Client: The target is viral cathepsin from Papilionoidea, possibly a single domain of it: MATSASELKRPFYDVNDAEALFEKFVKDFNKSYKDDADREKHYQAFIKSLHTINELNSRGGSATYGINQFADYTEDEHICCCMNKRSKC

The starting nanobody is: QVQLVETGGGLVQPGGSLRLSCTASGFSISPYPMTWYRQAPGKQRELVAVISSSGDRTNYTDSVRGRFTISRDNTKNMVYLQMNSLKPEDTAVYYCNVFYLASWGQGTQVTVSS

Structure prediction before any mutation:
């Protein structure tokens, strides 16, 4: 189903394109949101993740970072929900 | 350069303990939740433990809950995994990282065998 980004070169995500990137992400990872407020919350988390990915990639190193299934997770969701995929917090 | 280096693995008997360390360089871990993953031979990599950026919240996969403890020291830029009551099914390569990882480092091998 979802494809890992582990084989990609170092991506850079232009945050001016964030809405288009988010629409692709939602499709690629089959995301569903409860309502518009929930979608907006996850969109803002997604933007924060783009900034983090770009920052980490800009510094070089052996690891490569990219959009994956966690890109829209808030910190609460990282803590409560990433261990299994049955629910979001 | 961004680097996360895992150490502390080894061979241990069932019921034993190990403490894994993750040393980050080239960036500060302070803003980020941090994770431990493991991959056993022939299995998919699984998330084992997670710790919030401040360290005040943690979570674990069910198979390690009560036996493993994740911790962090933001001033030393380090993350730890204390593993107690080890079982043969805990045998795996263990990796430390942030959530957005697209590629993996070397990890540290943990082998639990009688």
């Amino acid at each position: 189903m979802a494809t890992s980004a582990s084989e990609l070169k170092r991506p850079f995500y232009d945050v001016n394109d964030a809405e288009a990137l988010f629409e692709k992400f939602v499709k690629d990872f089959n995301k569903s949101y409860k309502d518009d407020a929930d979608r907006e919350k996850h969109y803002q988390a997604f933007i924060k993740s783009l900034h983090t990915i770009n920052e980490l990639n800009s510094r070089g190193g052996s690891a490569t970072y990219g959009i994956n299934q966690f890109a829209d997770y808030t910190e609460d969701e990282h803590i409560c929900c990433c261990m299994n995929k049955r629910s979001k917090c | 350069q961004v680097q996360l280096v895992e150490t502390g693995g080894g061979l241990v008997q069932p019921g034993g303990s190990l403490r894994l360390s993750c040393t980050a360089s080239g960036f500060s871990i302070s803003p980020y939740p941090m994770t431990w993953y493991r991959q056993a031979p022939g299995k998919q990599r699984e998330l084992v433990a997670v710790i919030s950026s401040s360290g005040d919240r943690t979570n674990y996969t069910d198979s390690v809950r009560g036996r493993f403890t994740i911790s962090r020291d933001n001033t030393k830029n380090m993350v730890y995994l204390q593993m107690n009551s080890l079982k043969p099914e805990d045998t795996a390569v263990y990796y430390c990282n942030v959530f957005y990882l697209a590629s993996w480092g070397q990890g540290t091998q943990v082998t639990v065998s009688s």

Consultant: All structures and outcomes here come from computation, with effects judged by interface scores instead of experiment.

Client: Numbering each chain sequentially, what does A102S do in the binder's CDR3?

Consultant: It is about level with the starting design by the score. Ala102 lies against the target's Thr64 and Tyr65 and makes a backbone hydrogen bond with Thr64. Serine keeps only the Tyr65 contact, and the binder's Val50 loses touch with target Cys82. These losses seem tolerable, but the start remains the working design.

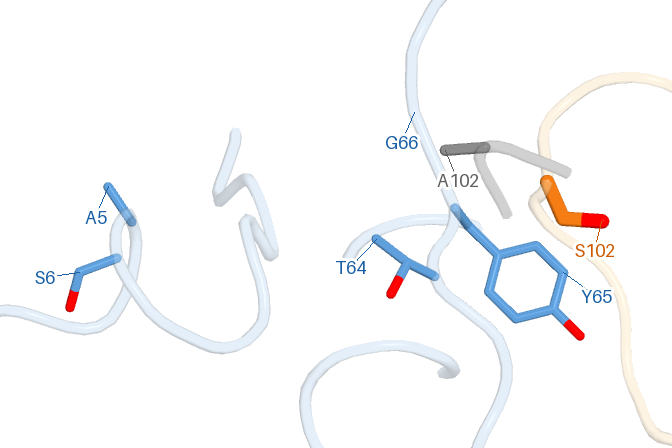
A102S near target Thr64, Tyr65 and Gly66, with the old side chain gray, the new one orange and target residues blue. Only one of the repeated predictions is pictured each time, with dashes for its possible hydrogen bonds; the description keeps to bonds found in a majority of the models.

Client: What about N59I, in CDR2?

Consultant: That candidate is far inferior. The binder's Asn59 hydrogen-bonds to the backbone of target Ile79 and Cys80 while resting against Ile79 and Met83. Isoleucine has no side-chain amide to make those bonds, which may explain the drop, though its predicted pose is too uncertain to show new contacts.

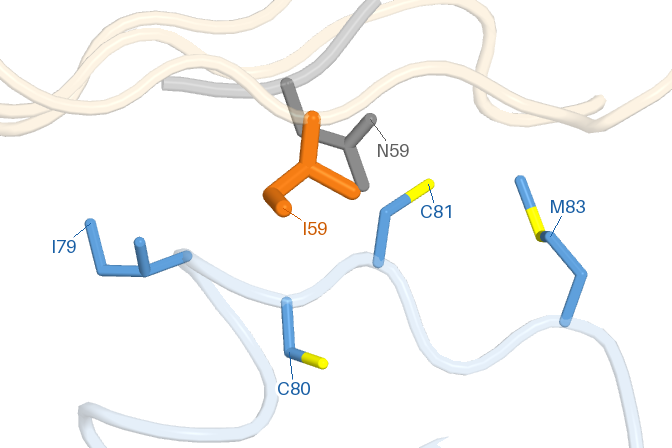
N59I with target Ile79, Cys80, Cys81 and Met83.

Client: And T58V, next door?

Consultant: The score hardly moves. The binder's Thr58 only grazes target Ile79, as does valine. Exchanging a hydroxyl for a methyl group probably matters little so far toward the edge of the interface.

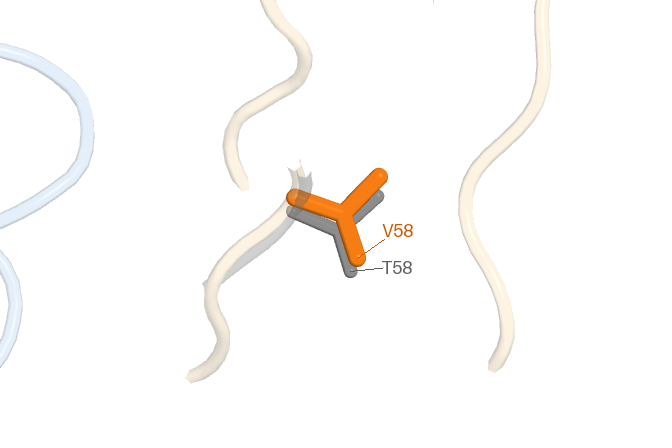
T58V, with no target residue near enough to be drawn.

Client: How does G26D fare in CDR1?

Consultant: It is inferior to the working design. The backbone of the binder's Gly26 hydrogen-bonds to target Arg59. Aspartate might seem a natural partner for arginine, yet it loses that bond and forms no salt bridge, and the binder's Val50 slips off target Cys82. Glycine may permit a backbone shape that aspartate adopts less easily.

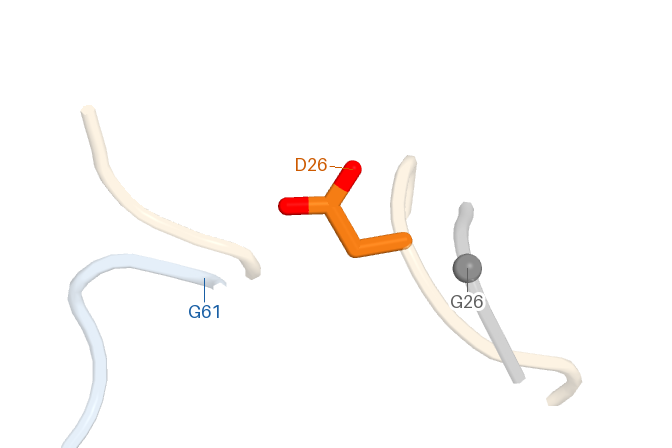
G26D beside target Gly61.

Client: What happens with A102P in CDR3?

Consultant: By the score, this one is inferior. Alanine's contacts with target Thr64 and Tyr65 give way to no consistent contact at all. The binder's Phe27 also leaves target Arg59, and Val50 leaves Cys82. Serine gives up the Thr64 bond without penalty, so the likelier trouble is proline's rigid ring distorting the loop.

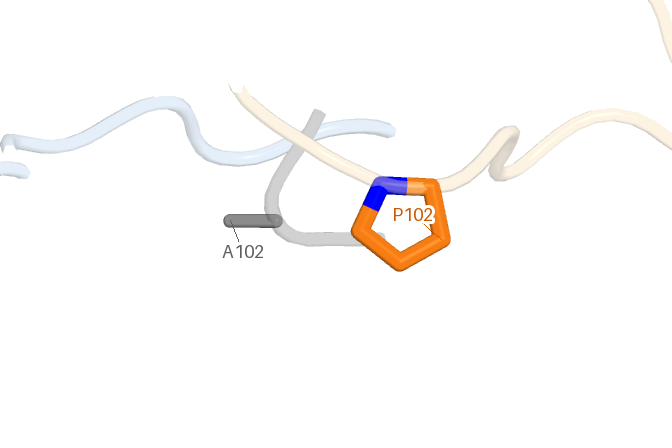
A102P, with the old binder laid onto the new pose and no target residue within drawing range.

Client: Does I51L, in CDR2, change anything?

Consultant: It comes out roughly even. Isoleucine and leucine at this binder position both just brush target Ile79, so rearranging the hydrophobic side chain appears to offer the target nothing new.

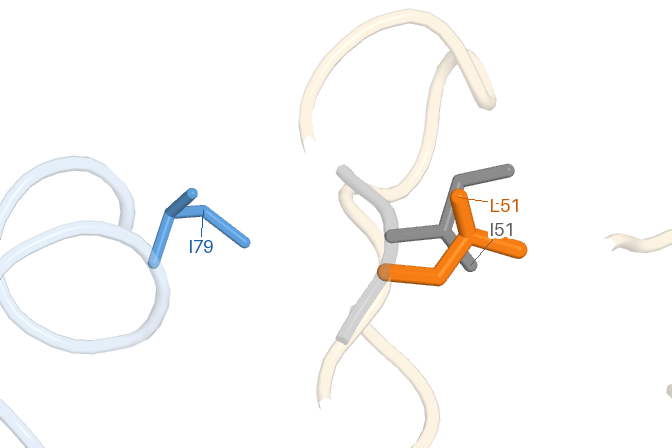
I51L near target Ile79.

Client: How about N59Y in the same loop?

Consultant: The result is far inferior, and no reliable pose emerges. Tyrosine has a polar tip, but it is much longer than asparagine. Taken with the isoleucine result, this suggests that the backbone of target Ile79 and Cys80 needs a compact polar partner at just the right distance.

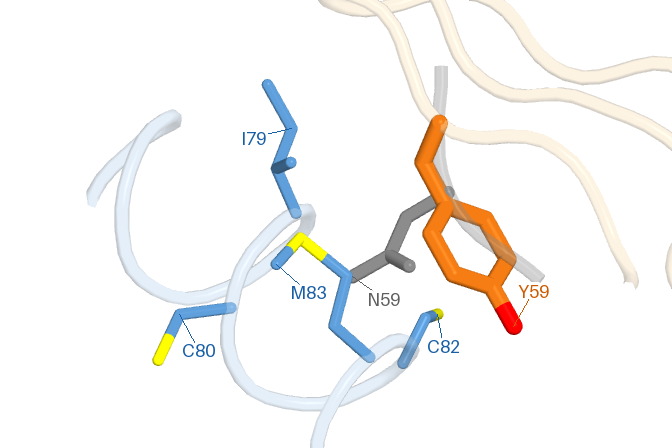
N59Y with target Ile79, Cys80, Cys82 and Met83.

Client: What does S103D do in CDR3?

Consultant: It scores about the same as the working design. The binder's Ser103 hydrogen-bonds to the backbone of target Thr64 through both its own backbone and its hydroxyl, whereas aspartate scarcely reaches that residue. The contacts do not explain why this loss costs so little.

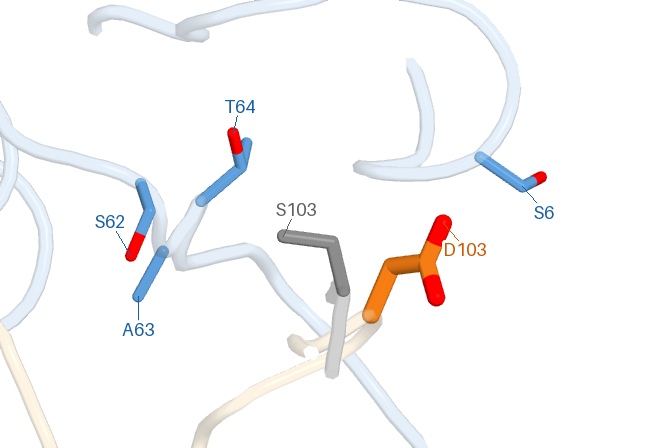
S103D with target Ser6, Ser62, Ala63 and Thr64.

Client: And T58W, in CDR2?

Consultant: There is no real difference by the score. Even tryptophan's large ring only skims target Ile79, like threonine and valine, so this side chain probably points away from the interface. The working design is still the starting sequence.

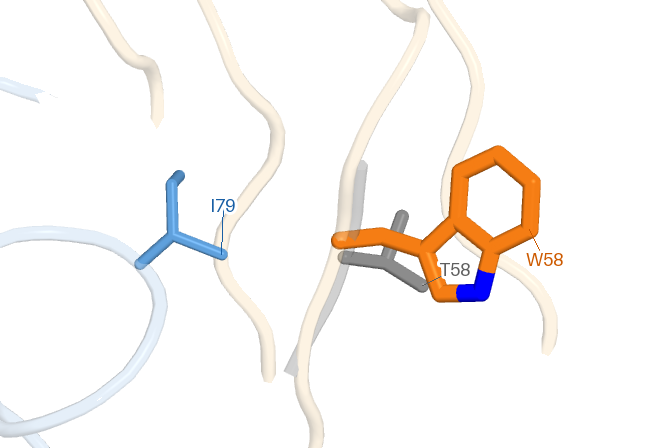
T58W near target Ile79.

Client: Where does S52V, also in CDR2, land?

Consultant: It proves inferior. Both serine and valine sit against target Ile79, but with valine the binder's Leu47 and Val50 lose their contacts with target Cys82. A hydrophobic group beside isoleucine sounds suitable, yet the branched side chain may push the neighboring binder surface out of place.

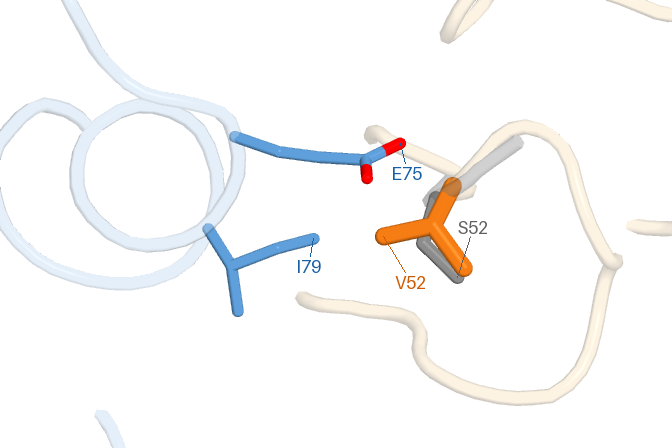
S52V with target Glu75 and Ile79.

Client: What comes of L101Y in CDR3?

Consultant: This candidate is superior by the score and becomes the working design. The binder's Leu101 rests on target Tyr65, whereas tyrosine lies against Phe70 and hydrogen-bonds through its backbone to Asn68. The binder's Val2 also gains backbone bonds with target Ser62 and Ala63, and its Tyr100 reaches Ala71. The benefit may come from better seating along this whole target loop as much as from the new aromatic contact.

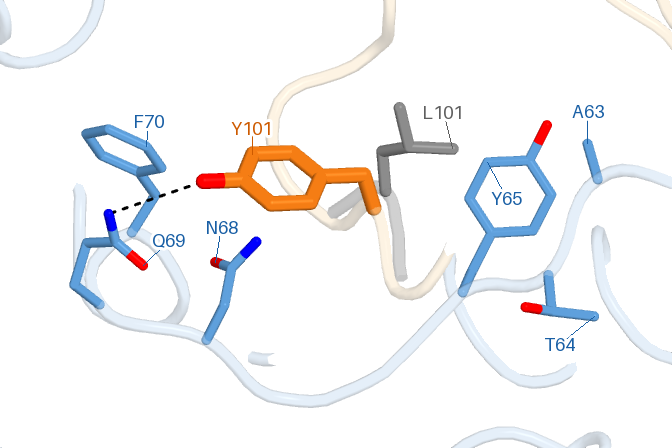
L101Y with target Ala63, Thr64, Tyr65, Asn68, Gln69 and Phe70.

Client: How does S103D behave with Tyr101 in place?

Consultant: Here it is inferior. In this design the binder's Ser103 bonds to both the backbone and the side chain of target Thr64, and aspartate retains only the link between backbones. The binder's Tyr101 loses target Asn68 and Phe70, and Ala102 stops leaning on Thr64. The serine hydroxyl seems to support the new CDR3 arrangement, which would explain why a previously harmless substitution now has a cost.

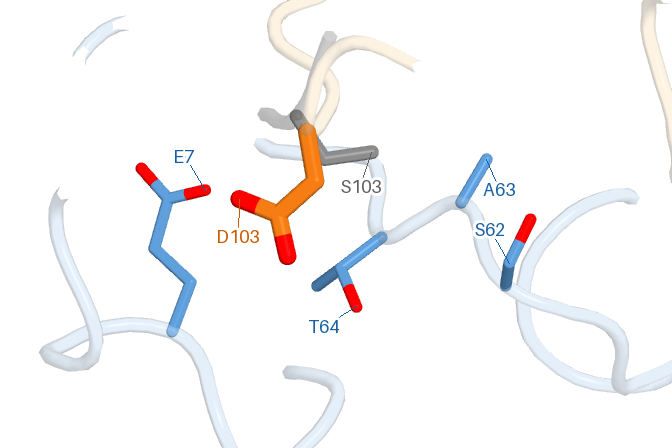
S103D with target Glu7, Ser62, Ala63 and Thr64.

Client: What about V50Y in CDR2?

Consultant: It is far inferior to the working design. The binder's Val50 nestles among target Ile79, Cys82 and Met83, a hydrophobic patch suited to a small nonpolar group. Tyrosine is plausibly too bulky, but without a trustworthy pose that remains an inference.

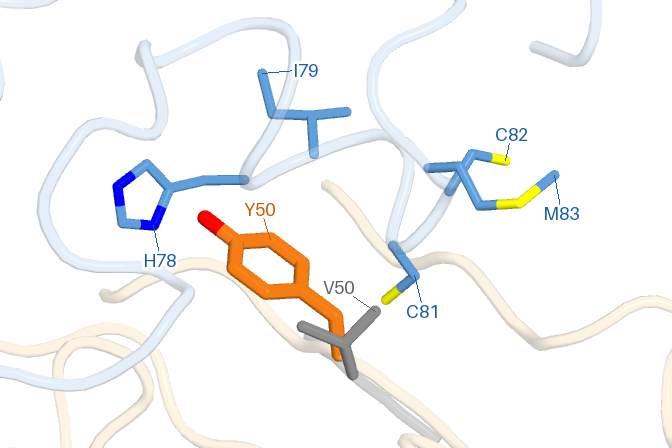
V50Y with target His78, Ile79, Cys81, Cys82 and Met83.

Client: And Y101I, in CDR3?

Consultant: The two are about equal by the score, so Tyr101 stays. Isoleucine trades target Asn68 and Phe70 for Tyr65, and the binder's Asn97 regains a hydrogen bond to Tyr65. Meanwhile its Val2 loses the bond with target Ala63, Tyr100 leaves Ala71, and Ala102 packs less against Thr64. An aromatic ring is apparently not essential, though the contacts do not show why isoleucine matches tyrosine when leucine falls short.

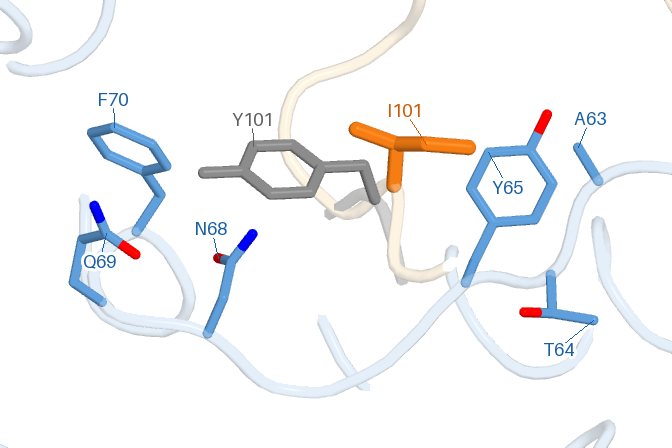
Y101I with target Ala63, Thr64, Tyr65, Asn68, Gln69 and Phe70.

Client: What is the effect of Y100P, one position earlier?

Consultant: The score marks it as far inferior. The binder's Tyr100 hydrogen-bonds to target Ser49, lies against Ser49, Thr52, Ile53 and Ala71, and pairs its backbone with Gly66. Proline loses all of this and meets Asn68 and Phe70 instead. The binder's Val2 also loses its backbone bonds with target Gly60, Ser62 and Ala63, despite new binder contacts with Leu56 and Glu75. Proline can neither reach as far nor donate a backbone hydrogen bond, which probably shifts the loop.

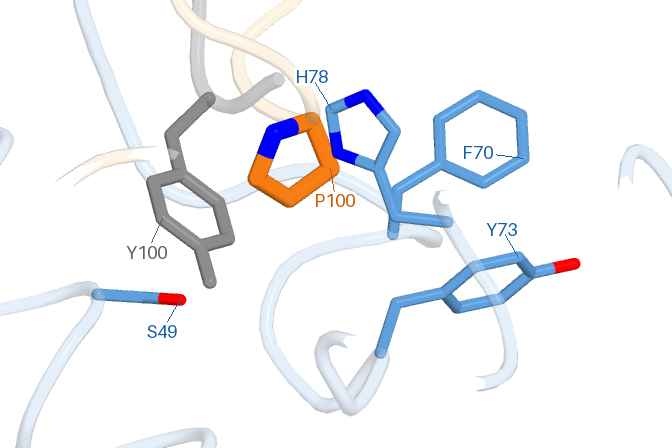
Y100P with target Ser49, Phe70, Tyr73 and His78, the old binder laid onto the new pose.

Client: And Y100K at that position?

Consultant: Lysine is far inferior as well. It keeps a hydrogen bond to target Ser49, but trades tyrosine's other contacts for Asn68, Phe70 and the backbone of Tyr73. The binder's Tyr101 moves into the vacated site on target Ser49, Thr52 and Ile53, while Phe99 loses Phe70 and Cys82, and Val2 loses its Ala63 bond. CDR3 seems to slip by one residue, so reaching Ser49 is not enough.

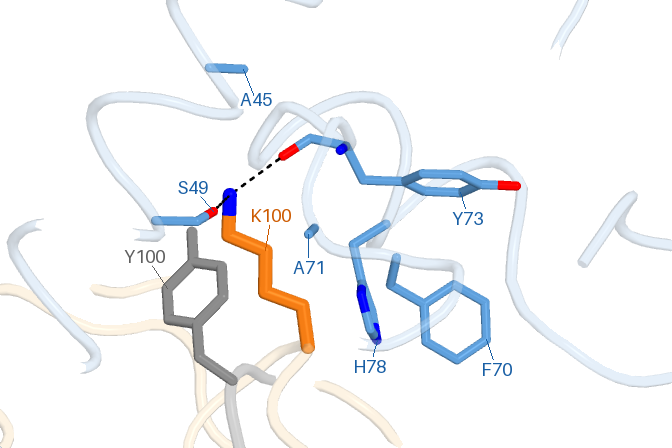
Y100K with target Ala45, Ser49, Phe70, Ala71, Tyr73 and His78, the old binder laid onto the new pose.

Client: How does Y100H compare?

Consultant: Histidine is superior, and the working design now carries Y100H/L101Y. Like tyrosine, it hydrogen-bonds to target Ser49, sits against Ser49, Thr52 and Ile53, and pairs its backbone with Gly66. It gives up Ala71, while the binder's Asn59 regains contact with target Met83. A smaller polar ring may fit this helix face more comfortably, although such similar contacts do not fully explain the gain.

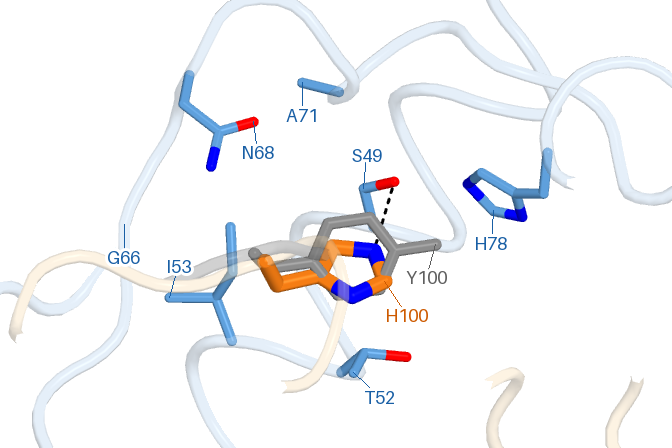
Y100H with target Ser49, Thr52, Ile53, Gly66, Asn68, Ala71 and His78.

Client: What does Y101F do alongside His100?

Consultant: It turns out far inferior by the score. Phenylalanine loses tyrosine's backbone bond to target Asn68 and its contact with Phe70, settling against Ile53, Tyr65 and Asn68. The binder's Val2 comes away from target Ala63 and Tyr65, while Pro33 and Ser53 gain contacts with Glu75. Only a hydroxyl is removed, but isoleucine lacks one too and is tolerated beside Tyr100. This ring may instead favor a site that unsettles the interface, and the neighboring histidine could play a part.

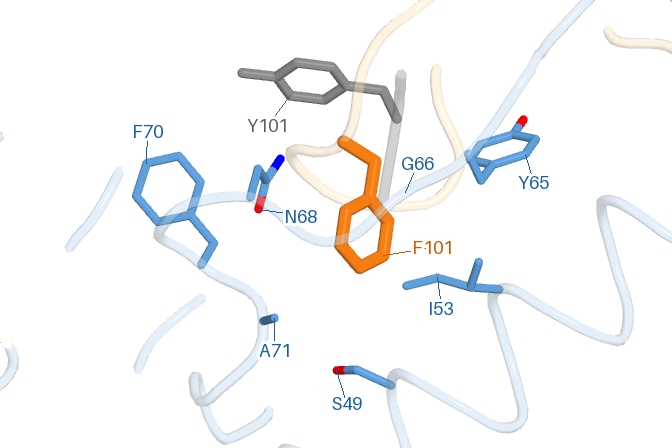
Y101F with target Ser49, Ile53, Tyr65, Gly66, Asn68, Phe70 and Ala71.

Client: Which design is best overall?

Consultant: The one carrying Y100H/L101Y is far superior to the start by the score, and its interface is predicted with confidence. Its sequence is: QVQLVETGGGLVQPGGSLRLSCTASGFSISPYPMTWYRQAPGKQRELVAVISSSGDRTNYTDSVRGRFTISRDNTKNMVYLQMNSLKPEDTAVYYCNVFHYASWGQGTQVTVSS

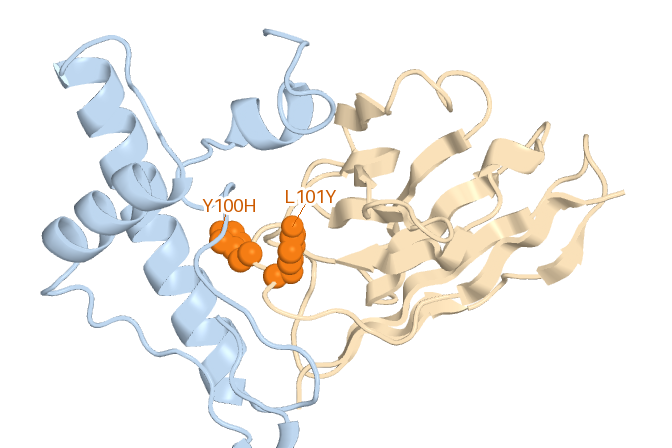
The whole final complex, with the target pale blue, the binder pale orange and the side chains that differ from the start as orange spheres.

Client: What does this target want from a binder?

Consultant: The predictions favor a CDR3 that follows the target loop from Thr64 to Phe70, largely through backbone hydrogen bonds. Binder position 100 does best with a compact polar ring, histidine, against the helix at Ser49, Thr52 and Ile53. Position 101 favors tyrosine, with isoleucine comparable beside Tyr100. Ala102 and Ser103 hold target Thr64, and the serine matters once Tyr101 is present. Nearby, the binder's Val2 pairs with the target backbone, and glycine suits position 26 opposite target Arg59.

At the target's Ile79, Cys82 and Met83 patch, the predictions favor small binder side chains: nonpolar Val50, Ser52, and Asn59 with its amide bonded to the target backbone. The binder's Phe99 against target Phe70, His78 and Cys82, and the salt bridge from its Arg57 to target Asp76, also contribute contacts, though neither is varied here. Binder positions 51 and 58 appear tolerant.

For predicted binding, avoid proline at 100 or 102, lysine at 100, phenylalanine at 101 beside His100, and aspartate at 26 or, alongside Tyr101, at 103. The predictions likewise disfavor tyrosine at 50, valine at 52, and isoleucine or tyrosine at 59.